Our target was an HK97 gp10 family phage protein from Cutibacterium acnes: MPYPQLVTSKRAEDARLRIEFEERARRQEAVQAQRLIDDFLVMARAQGMTPVPLRAQLMDGHEARTDKRGWYLNAKHSLAIGENGEYYHLVVTGGFAERLRGVKLHPSLPPMHIGRGGRDGETGELKEFLTWLIDSR

We started from this 71-residue minibinder: NREEIERMIAFYKEQIRIGESFVAKRAHAIATGPKEKLPELLELYELGLEALEEYKQDLIRAEEALKEVSQ

Structure prediction before any mutation:
């Protein structure tokens, strides 16, 4: 039976490798998801869908302005596609300063399936949400 | 639960600290600054006071909730 330090070191190495594999897989998934978003952008522009100013939802229950425009991806307005094809989470930490000065949005890697991670909100394939946006205009 | 309430209290205290600094800076600028900026500064000051009061009330409610859970 290996010594505790050796077991701990091997567990740490195995965990690191698992994390690295998962991050690579997530980046690869984002490449595929971005193709769907890029196709959506082409269709949205061709159909004259005007992007709107995006608002964020703060932890204190208030809304805040953001620096970005785009389209809300779901009915709860917790996700959005930016006008340049960014993927935004709109439920963010923030408080006093953000209420007064607004929120600067940072893009996230888009997923192929929305709702992973047990978030309060709608779930489903990204393609279905994008199709809903096009069809509901 | 107790842990979540304690996180809320810490959050409200931080927002109050930020808001008190913001309001104080605006009050100083109003008292000492050029007349041309007064409408803008007064608007920010009033919005800041309103938000600050809301966080203070939220803190009071969270502290009362913590007391209930702790007893």
């Amino acid at each position: 039976m290996p010594y505790p330090q050796l077991v701990t070191s091997k567990r740490a190495e195995d965990a690191r490798l698992r994390i690295e594999f998962e991050e690579r897989a997530r980046r690869q998934e984002a490449v595929q998801a971005q193709r769907l978003i890029d196709d959506f952008l082409v269709m949205a522009r061709a159909q004259g869908m005007t992007p709107v100013p995006l608002r964020a939802q703060l932890m204190d229950g208030h809304e805040a302005r953001t620096d970005k425009r785009g389209w809300y991806l779901n009915a709860k307005h917790s996700l959005a596609i930016g006008e340049n094809g960014e993927y935004y989470h709109l439920v963010v930490t923030g408080g006093f300063a953000e209420r007064l000065r607004g929120v600067k949005l940072h893009p996230s890697l888009p997923p192929m399936h929305i709702g992973r991670g047990g978030r309060d909100g709608e779930t489903g394939e990204l393609k279905e949400f994008l199709t809903w946006l096009i069809d509901s205009r | 639960n107790r842990e979540e309430i304690e996180r809320m209290i810490a959050f409200y205290k931080e927002q109050i600290r930020i808001g008190e600094s913001f309001v104080a800076k605006r009050a100083h600028a109003i008292a000492t600054g050029p007349k041309e900026k007064l409408p803008e500064l007064l608007e920010l000051y009033e919005l800041g006071l309103e938000a600050l009061e809301e966080y203070k009330q939220d803190l009071i409610r969270a502290e009362e909730a913590l007391k209930e859970v702790s007893q």

Every structure I'll describe, and every gain, loss or tie, was computed rather than measured.

The target site centred on a helix offering hydrophobic F96, A97 and L100 beside positively charged R99 and R101. Nearby lay loop residues D60, G94 and G95, and strand residues H62 and R65.

From the binder's first helix, F11 rested against D60 and G94, Q15 hydrogen-bonded to the F96 backbone, F22 covered F96 and L100, and R26 sat near R101. From its second, L47 touched L100, A51 touched F96, E54 paired with R99, and Y55 hydrogen-bonded to D60 and the F96 backbone.

## Design 1: F22M/A51I

Under F22M/A51I, the predicted interface became weaker. Both original residues had touched target F96, one from each helix. The variant could not be placed reliably, so its contacts offered no explanation, and the starting design remained the current lead.

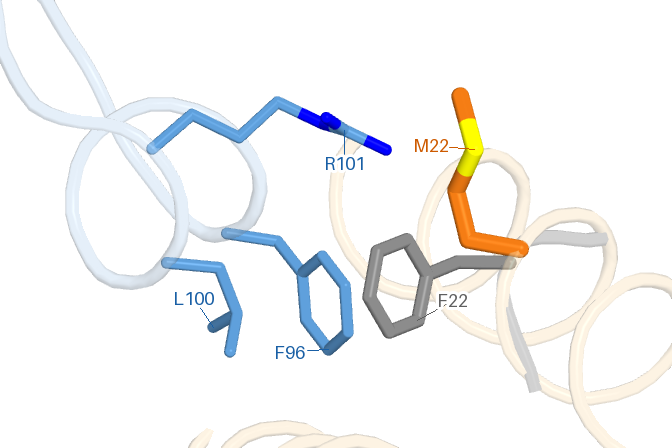
F22M overlaid on the earlier pose, with the old side chain gray, the new one orange, and target F96, L100 and R101 blue. Here and below, any dashes link polar atoms that lie close in one sampled model; only those that persist from model to model count as bonds in the text.

## Design 2: Q15W/F22E

Where Q15W/F22E was made, computed affinity slipped, and no dependable pose emerged. Tryptophan lacks the amide that had bonded to the target backbone, and glutamate put charge where a ring had covered F96 and L100. Either could have hurt.

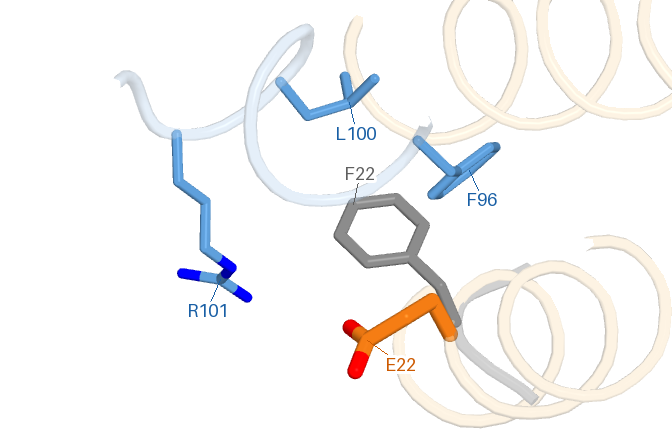
F22E overlaid on the earlier pose, beside target F96, L100 and R101.

## Design 3: L47F

I'd call L47F a predicted winner for binding. Leucine had reached only target L100, whereas phenylalanine also reached F96 and R99, and binder I18 picked up F96. The larger ring probably covered this hydrophobic patch better. This became the current lead.

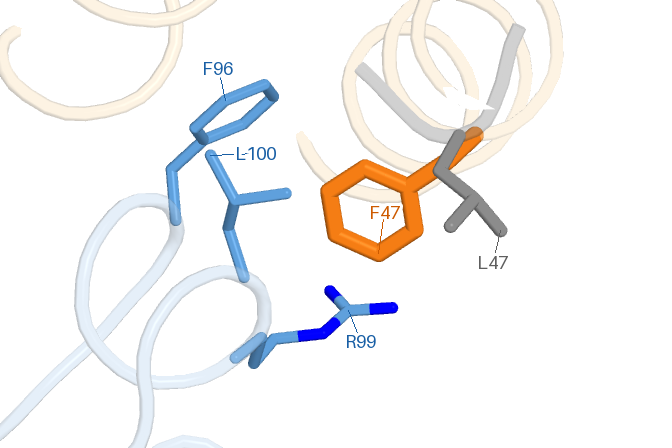
L47F with target F96, R99 and L100.

## Design 4: E54S

When the binder carried E54S, its expected affinity fell sharply, with no trustworthy pose. Serine is short and uncharged, so the likely cost was the second helix's salt bridge to target R99.

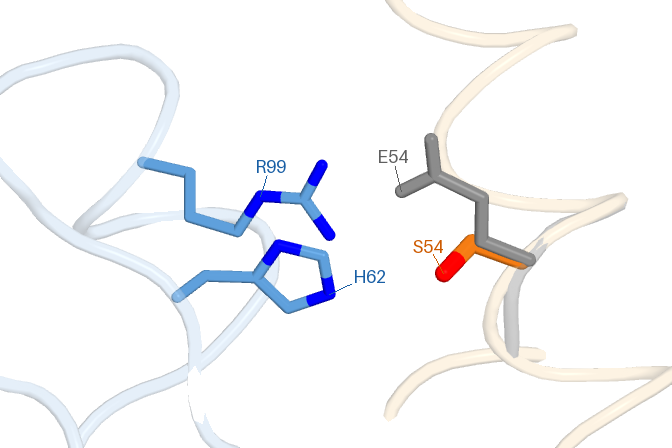
E54S overlaid on the earlier pose, near target H62 and R99.

## Design 5: F11S/Q15I/F22S

Under F11S/Q15I/F22S, the modelled interface became much weaker, and its geometry uncertain. The first helix gave up the rings that had met target G94, F96 and L100, along with its backbone-binding amide. I couldn't separate those costs.

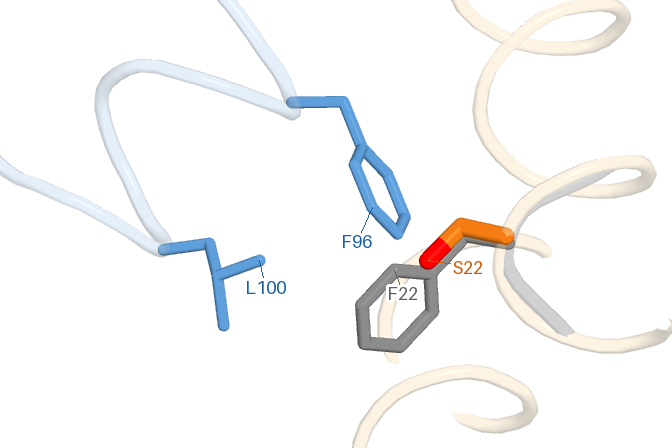
F22S overlaid on the earlier pose, against target F96 and L100.

## Design 6: F47L/Y55L

With F47L/Y55L, predicted affinity dropped steeply, and the binder found no convincing placement. Besides undoing L47F, this removed the tyrosine that had hydrogen-bonded to target D60, R99 and the F96 backbone. Leucine's side chain cannot make such bonds, which plausibly contributed.

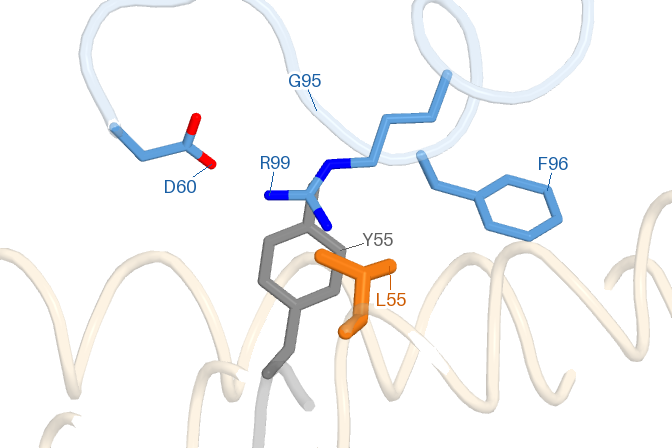
Y55L with target D60, G95, F96 and R99.

## Design 7: F11S/F47I

I'd call F11S/F47I a heavy loser for predicted binding. Binder F11 had touched target G94, and F47 had spanned F96, R99 and L100. Smaller side chains may have covered too little, though no reliable pose confirmed that.

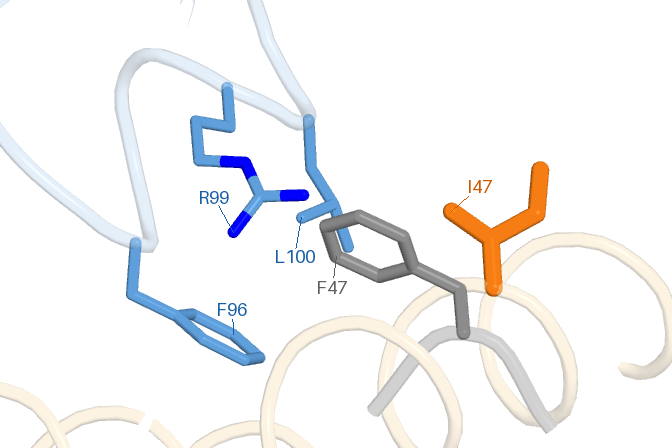
F47I with target F96, R99 and L100.

## Design 8: I30E/F47L

Once the binder carried I30E/F47L, its computed affinity fell. First-helix position 30 made no steady contact before or after. However, the binder sat differently, with L47 against target S78 and V91, suggesting that the ring had helped hold the earlier arrangement.

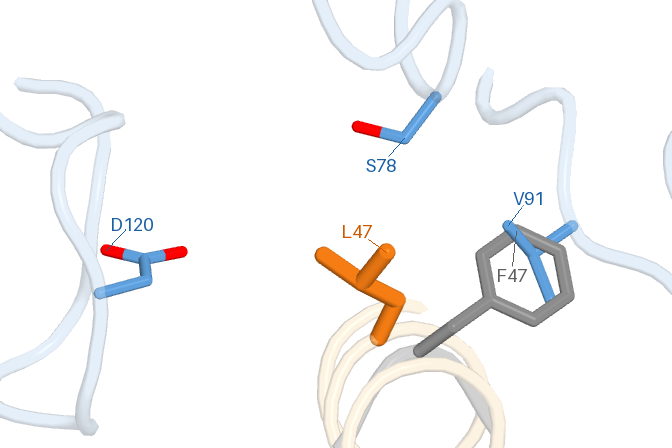
F47L with the old binder overlaid on the new pose, near target S78, V91 and D120.

## Design 9: F22M

Under F22M alone, the predicted interface became far weaker, and the pose was uncertain. In this background, flexible methionine apparently could not replace a rigid ring against target F96 and L100. Design 3 remained the current lead.

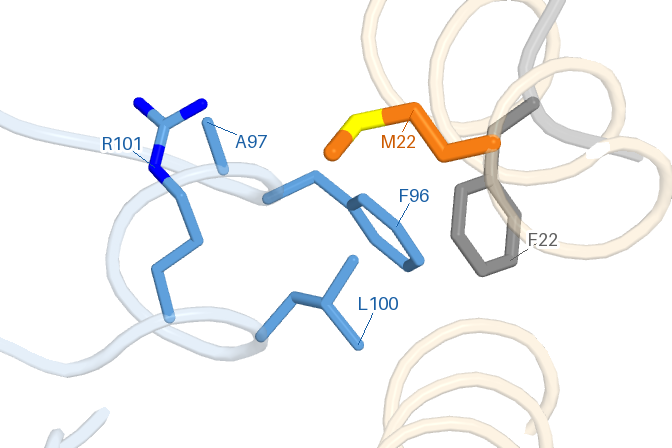
F22M with target F96, A97, L100 and R101.

## Design 10: F22M/R26I/L42E

Where F22M/R26I/L42E was made, predicted affinity climbed. M22 kept target F96 and L100 and added A97 and R101. I26 grazed L100, while second-helix position 42 had no steady contact either way. Binder L44 gained L100 and Y55 leaned on R99, although F11 left G94, and I18 and F47 left F96.

Why was methionine tolerated now? Perhaps removing R26 eased repulsion from target R101, but that arginine had no steady contact in design 3, and L42E might also have mattered. All three substitutions were carried forward.

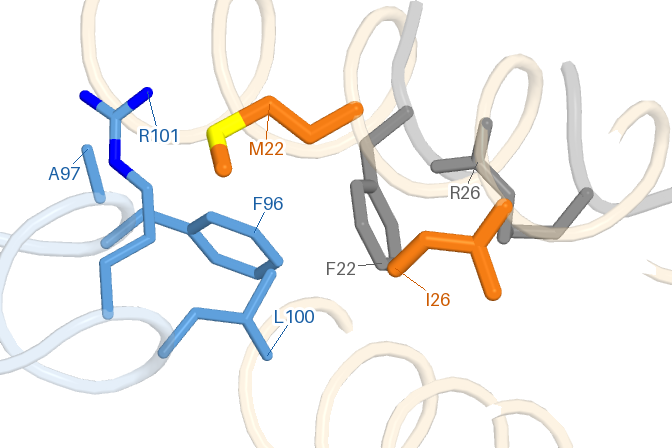
F22M/R26I with target F96, A97, L100 and R101.

## Design 11: F11H/A51I

I'd call F11H/A51I a winner for modelled binding. F11 had merely rested against target D60, and histidine added a hydrogen bond. Isoleucine extended alanine's F96 contact to R99 and L100. Binder D58 gained a hydrogen bond to target H62, while M22 lost L100 and F47 lost R99. Better polar pairing, fuller packing or both may have helped, and this became the current lead.

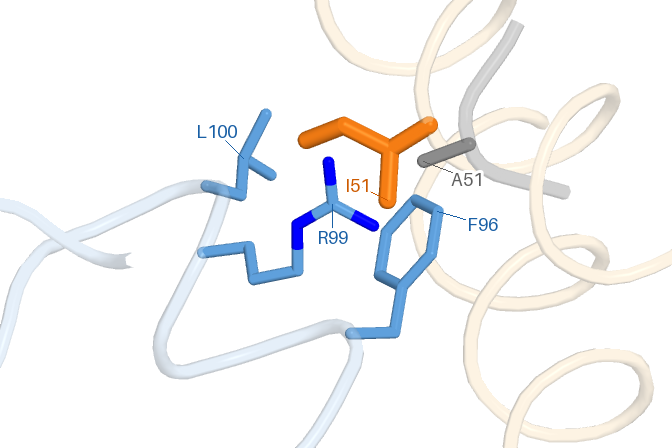
A51I with target F96, R99 and L100.

## Design 12: H11F/F47L/I51A

When the binder carried H11F/F47L/I51A, its expected affinity fell. Position 47 still touched target L100, but position 11 lost its hydrogen bond to D60, and position 51 reached only F96. Binder Y55 and D58 also let go of target H62. Together these suggested a sparser interface.

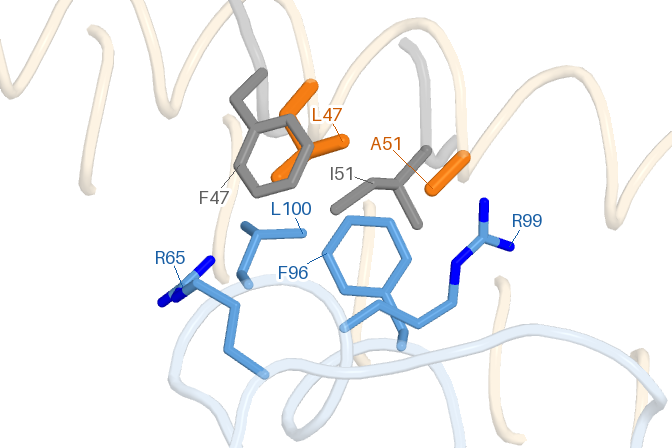
I51A/F47L with target R65, F96, R99 and L100.

## Design 13: Q15F/G19V

Under Q15F/G19V, the computed interface became much weaker, leaving no credible pose. Phenylalanine could not reproduce Q15's hydrogen bond to the target backbone. G19, a turn along the first helix, had just brushed target F96, so valine may have crowded it.

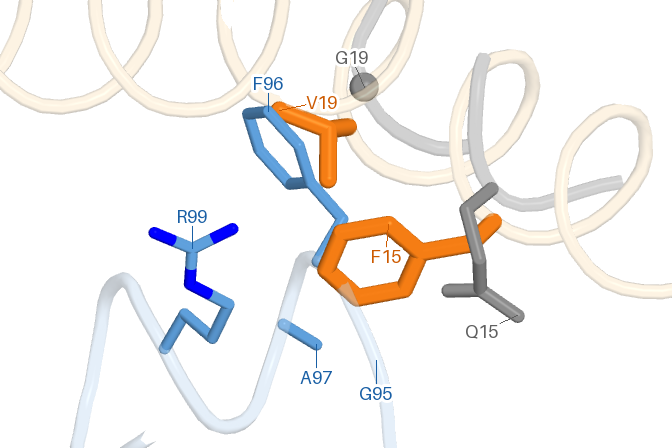
Q15F/G19V overlaid on the earlier pose, beside target G95, F96, A97 and R99.

## Design 14: G19F/E54Q

With G19F/E54Q, predicted affinity plunged, and the placement was unresolved. A bulky ring may have collided with target F96, while neutral glutamine gave up the charge pairing with R99. Neither effect was isolated.

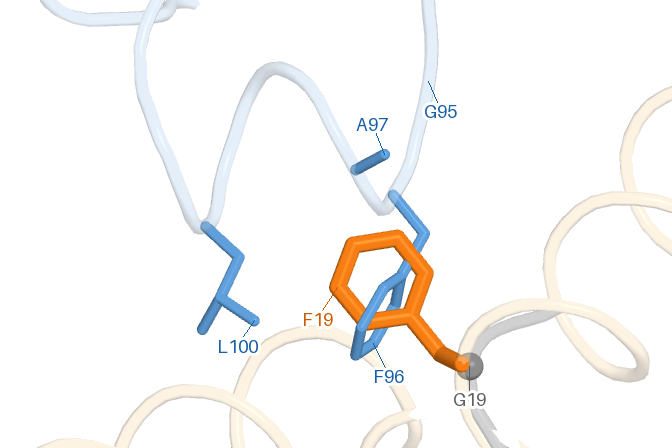
G19F overlaid on the earlier pose, beside target G95, F96, A97 and L100.

## Design 15: Q15L/F47L

I'd call Q15L/F47L a big loser for computed binding. L15 still touched target G95, and L47 still touched L100, but the hydrogen bond to the F96 backbone vanished. Binder M22 also lost R101, and Y55 no longer lay against D60 and G95. That bond may have helped seat both helices, though the ring at 47 went too.

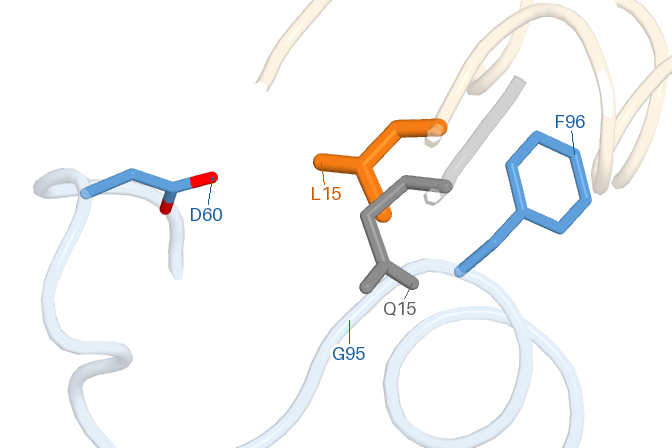
Q15L with target D60, G95 and F96.

## Design 16: E54D

When the binder carried E54D, its predicted affinity held about steady. Aspartate kept the salt bridge to target R99, suggesting, alongside E54S, that charge mattered more than length. The current lead kept E54.

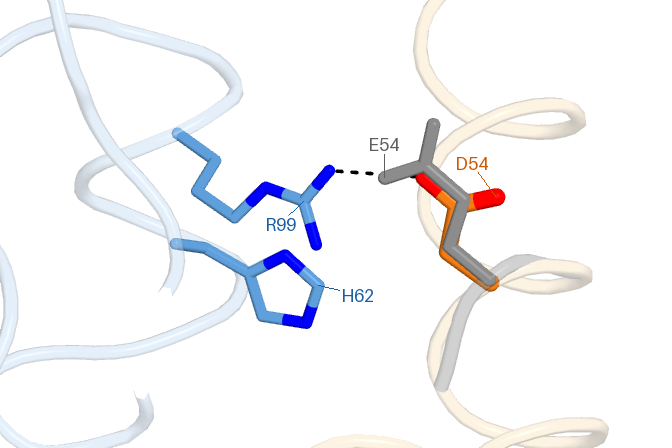
E54D with target H62 and R99.

## Design 17: Q15F/M22T

Under Q15F/M22T, the modelled interface became far weaker. F15 lay against target G94 and G95 without the backbone hydrogen bond, and T22 kept F96 but lost A97 and R101. Binder H11 came away from target D60, and Y55 lost its packing there. The new ring apparently could not make up for these losses.

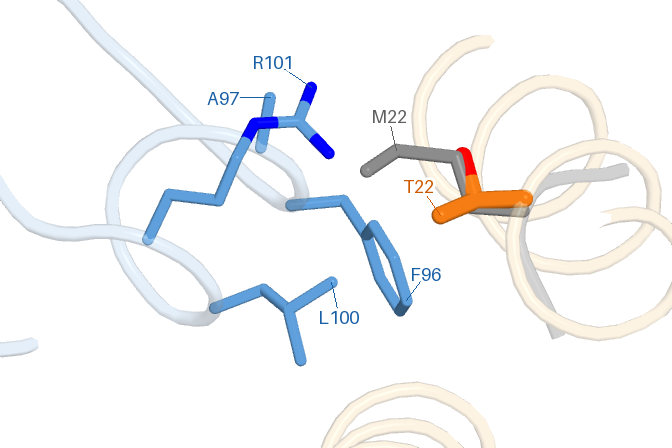
M22T with target F96, A97, L100 and R101.

## Design 18: M22D/F47W/Y55H

Where M22D/F47W/Y55H was made, expected affinity slid a long way, with no reliable pose. Aspartate may have suited hydrophobic target F96 poorly, tryptophan may have crowded L100, and histidine may have fallen short of D60.

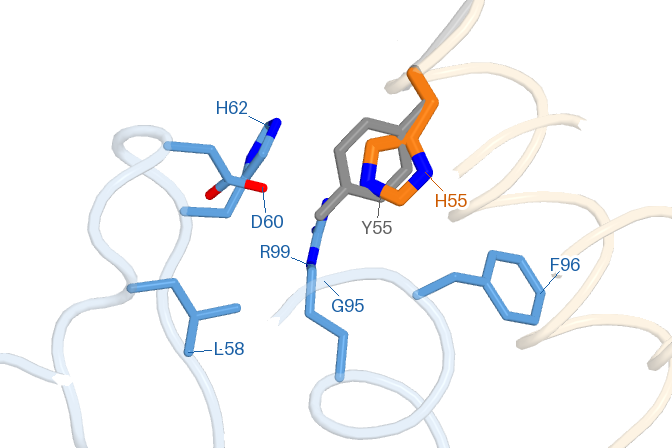
Y55H overlaid on the earlier pose, among target L58, D60, H62, G95, F96 and R99.

## The resulting binder

The best overall was design 11, which carried F11H/F22M/R26I/L42E/L47F/A51I. Its interface was modelled with confidence, and it was predicted to bind far better than the start.

Here is its sequence: NREEIERMIAHYKEQIRIGESMVAKIAHAIATGPKEKLPELEELYEFGLEILEEYKQDLIRAEEALKEVSQ

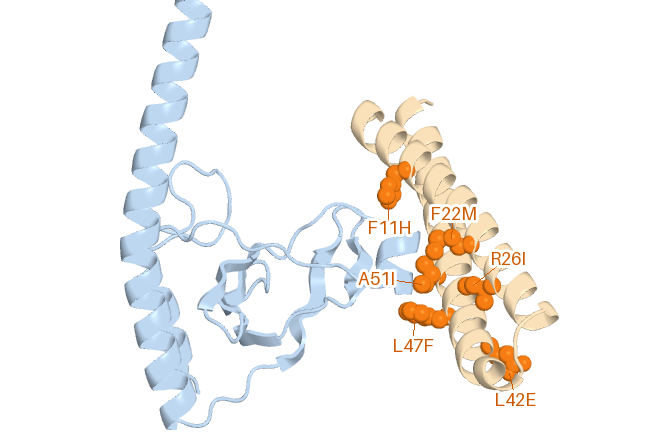
The final complex, with the target pale blue, the binder pale orange and side chains changed from the start as orange spheres.

So what did this target want? The predictions favored hydrophobic cover over target F96 and L100, supplied by a phenylalanine at binder position 47, with I51, L44, L52 and M22 around it. Methionine at 22 was favored only in the company of R26I/L42E, and isoleucine at 51 arrived together with H11.

Around that patch, they favored matched polar groups on the binder: the Q15 amide for the F96 backbone, hydrogen-bonding rings at 11 and 55 for D60, D58 for H62, and either acidic residue at 54 for R99.

They disfavored losing that charge at 54. They also disfavored designs with hydrophobic residues at 15, added bulk at 19, small polar or acidic residues at 22, aliphatic residues at 47 or replacements for Y55, though most of those warnings came from substitutions made in combination.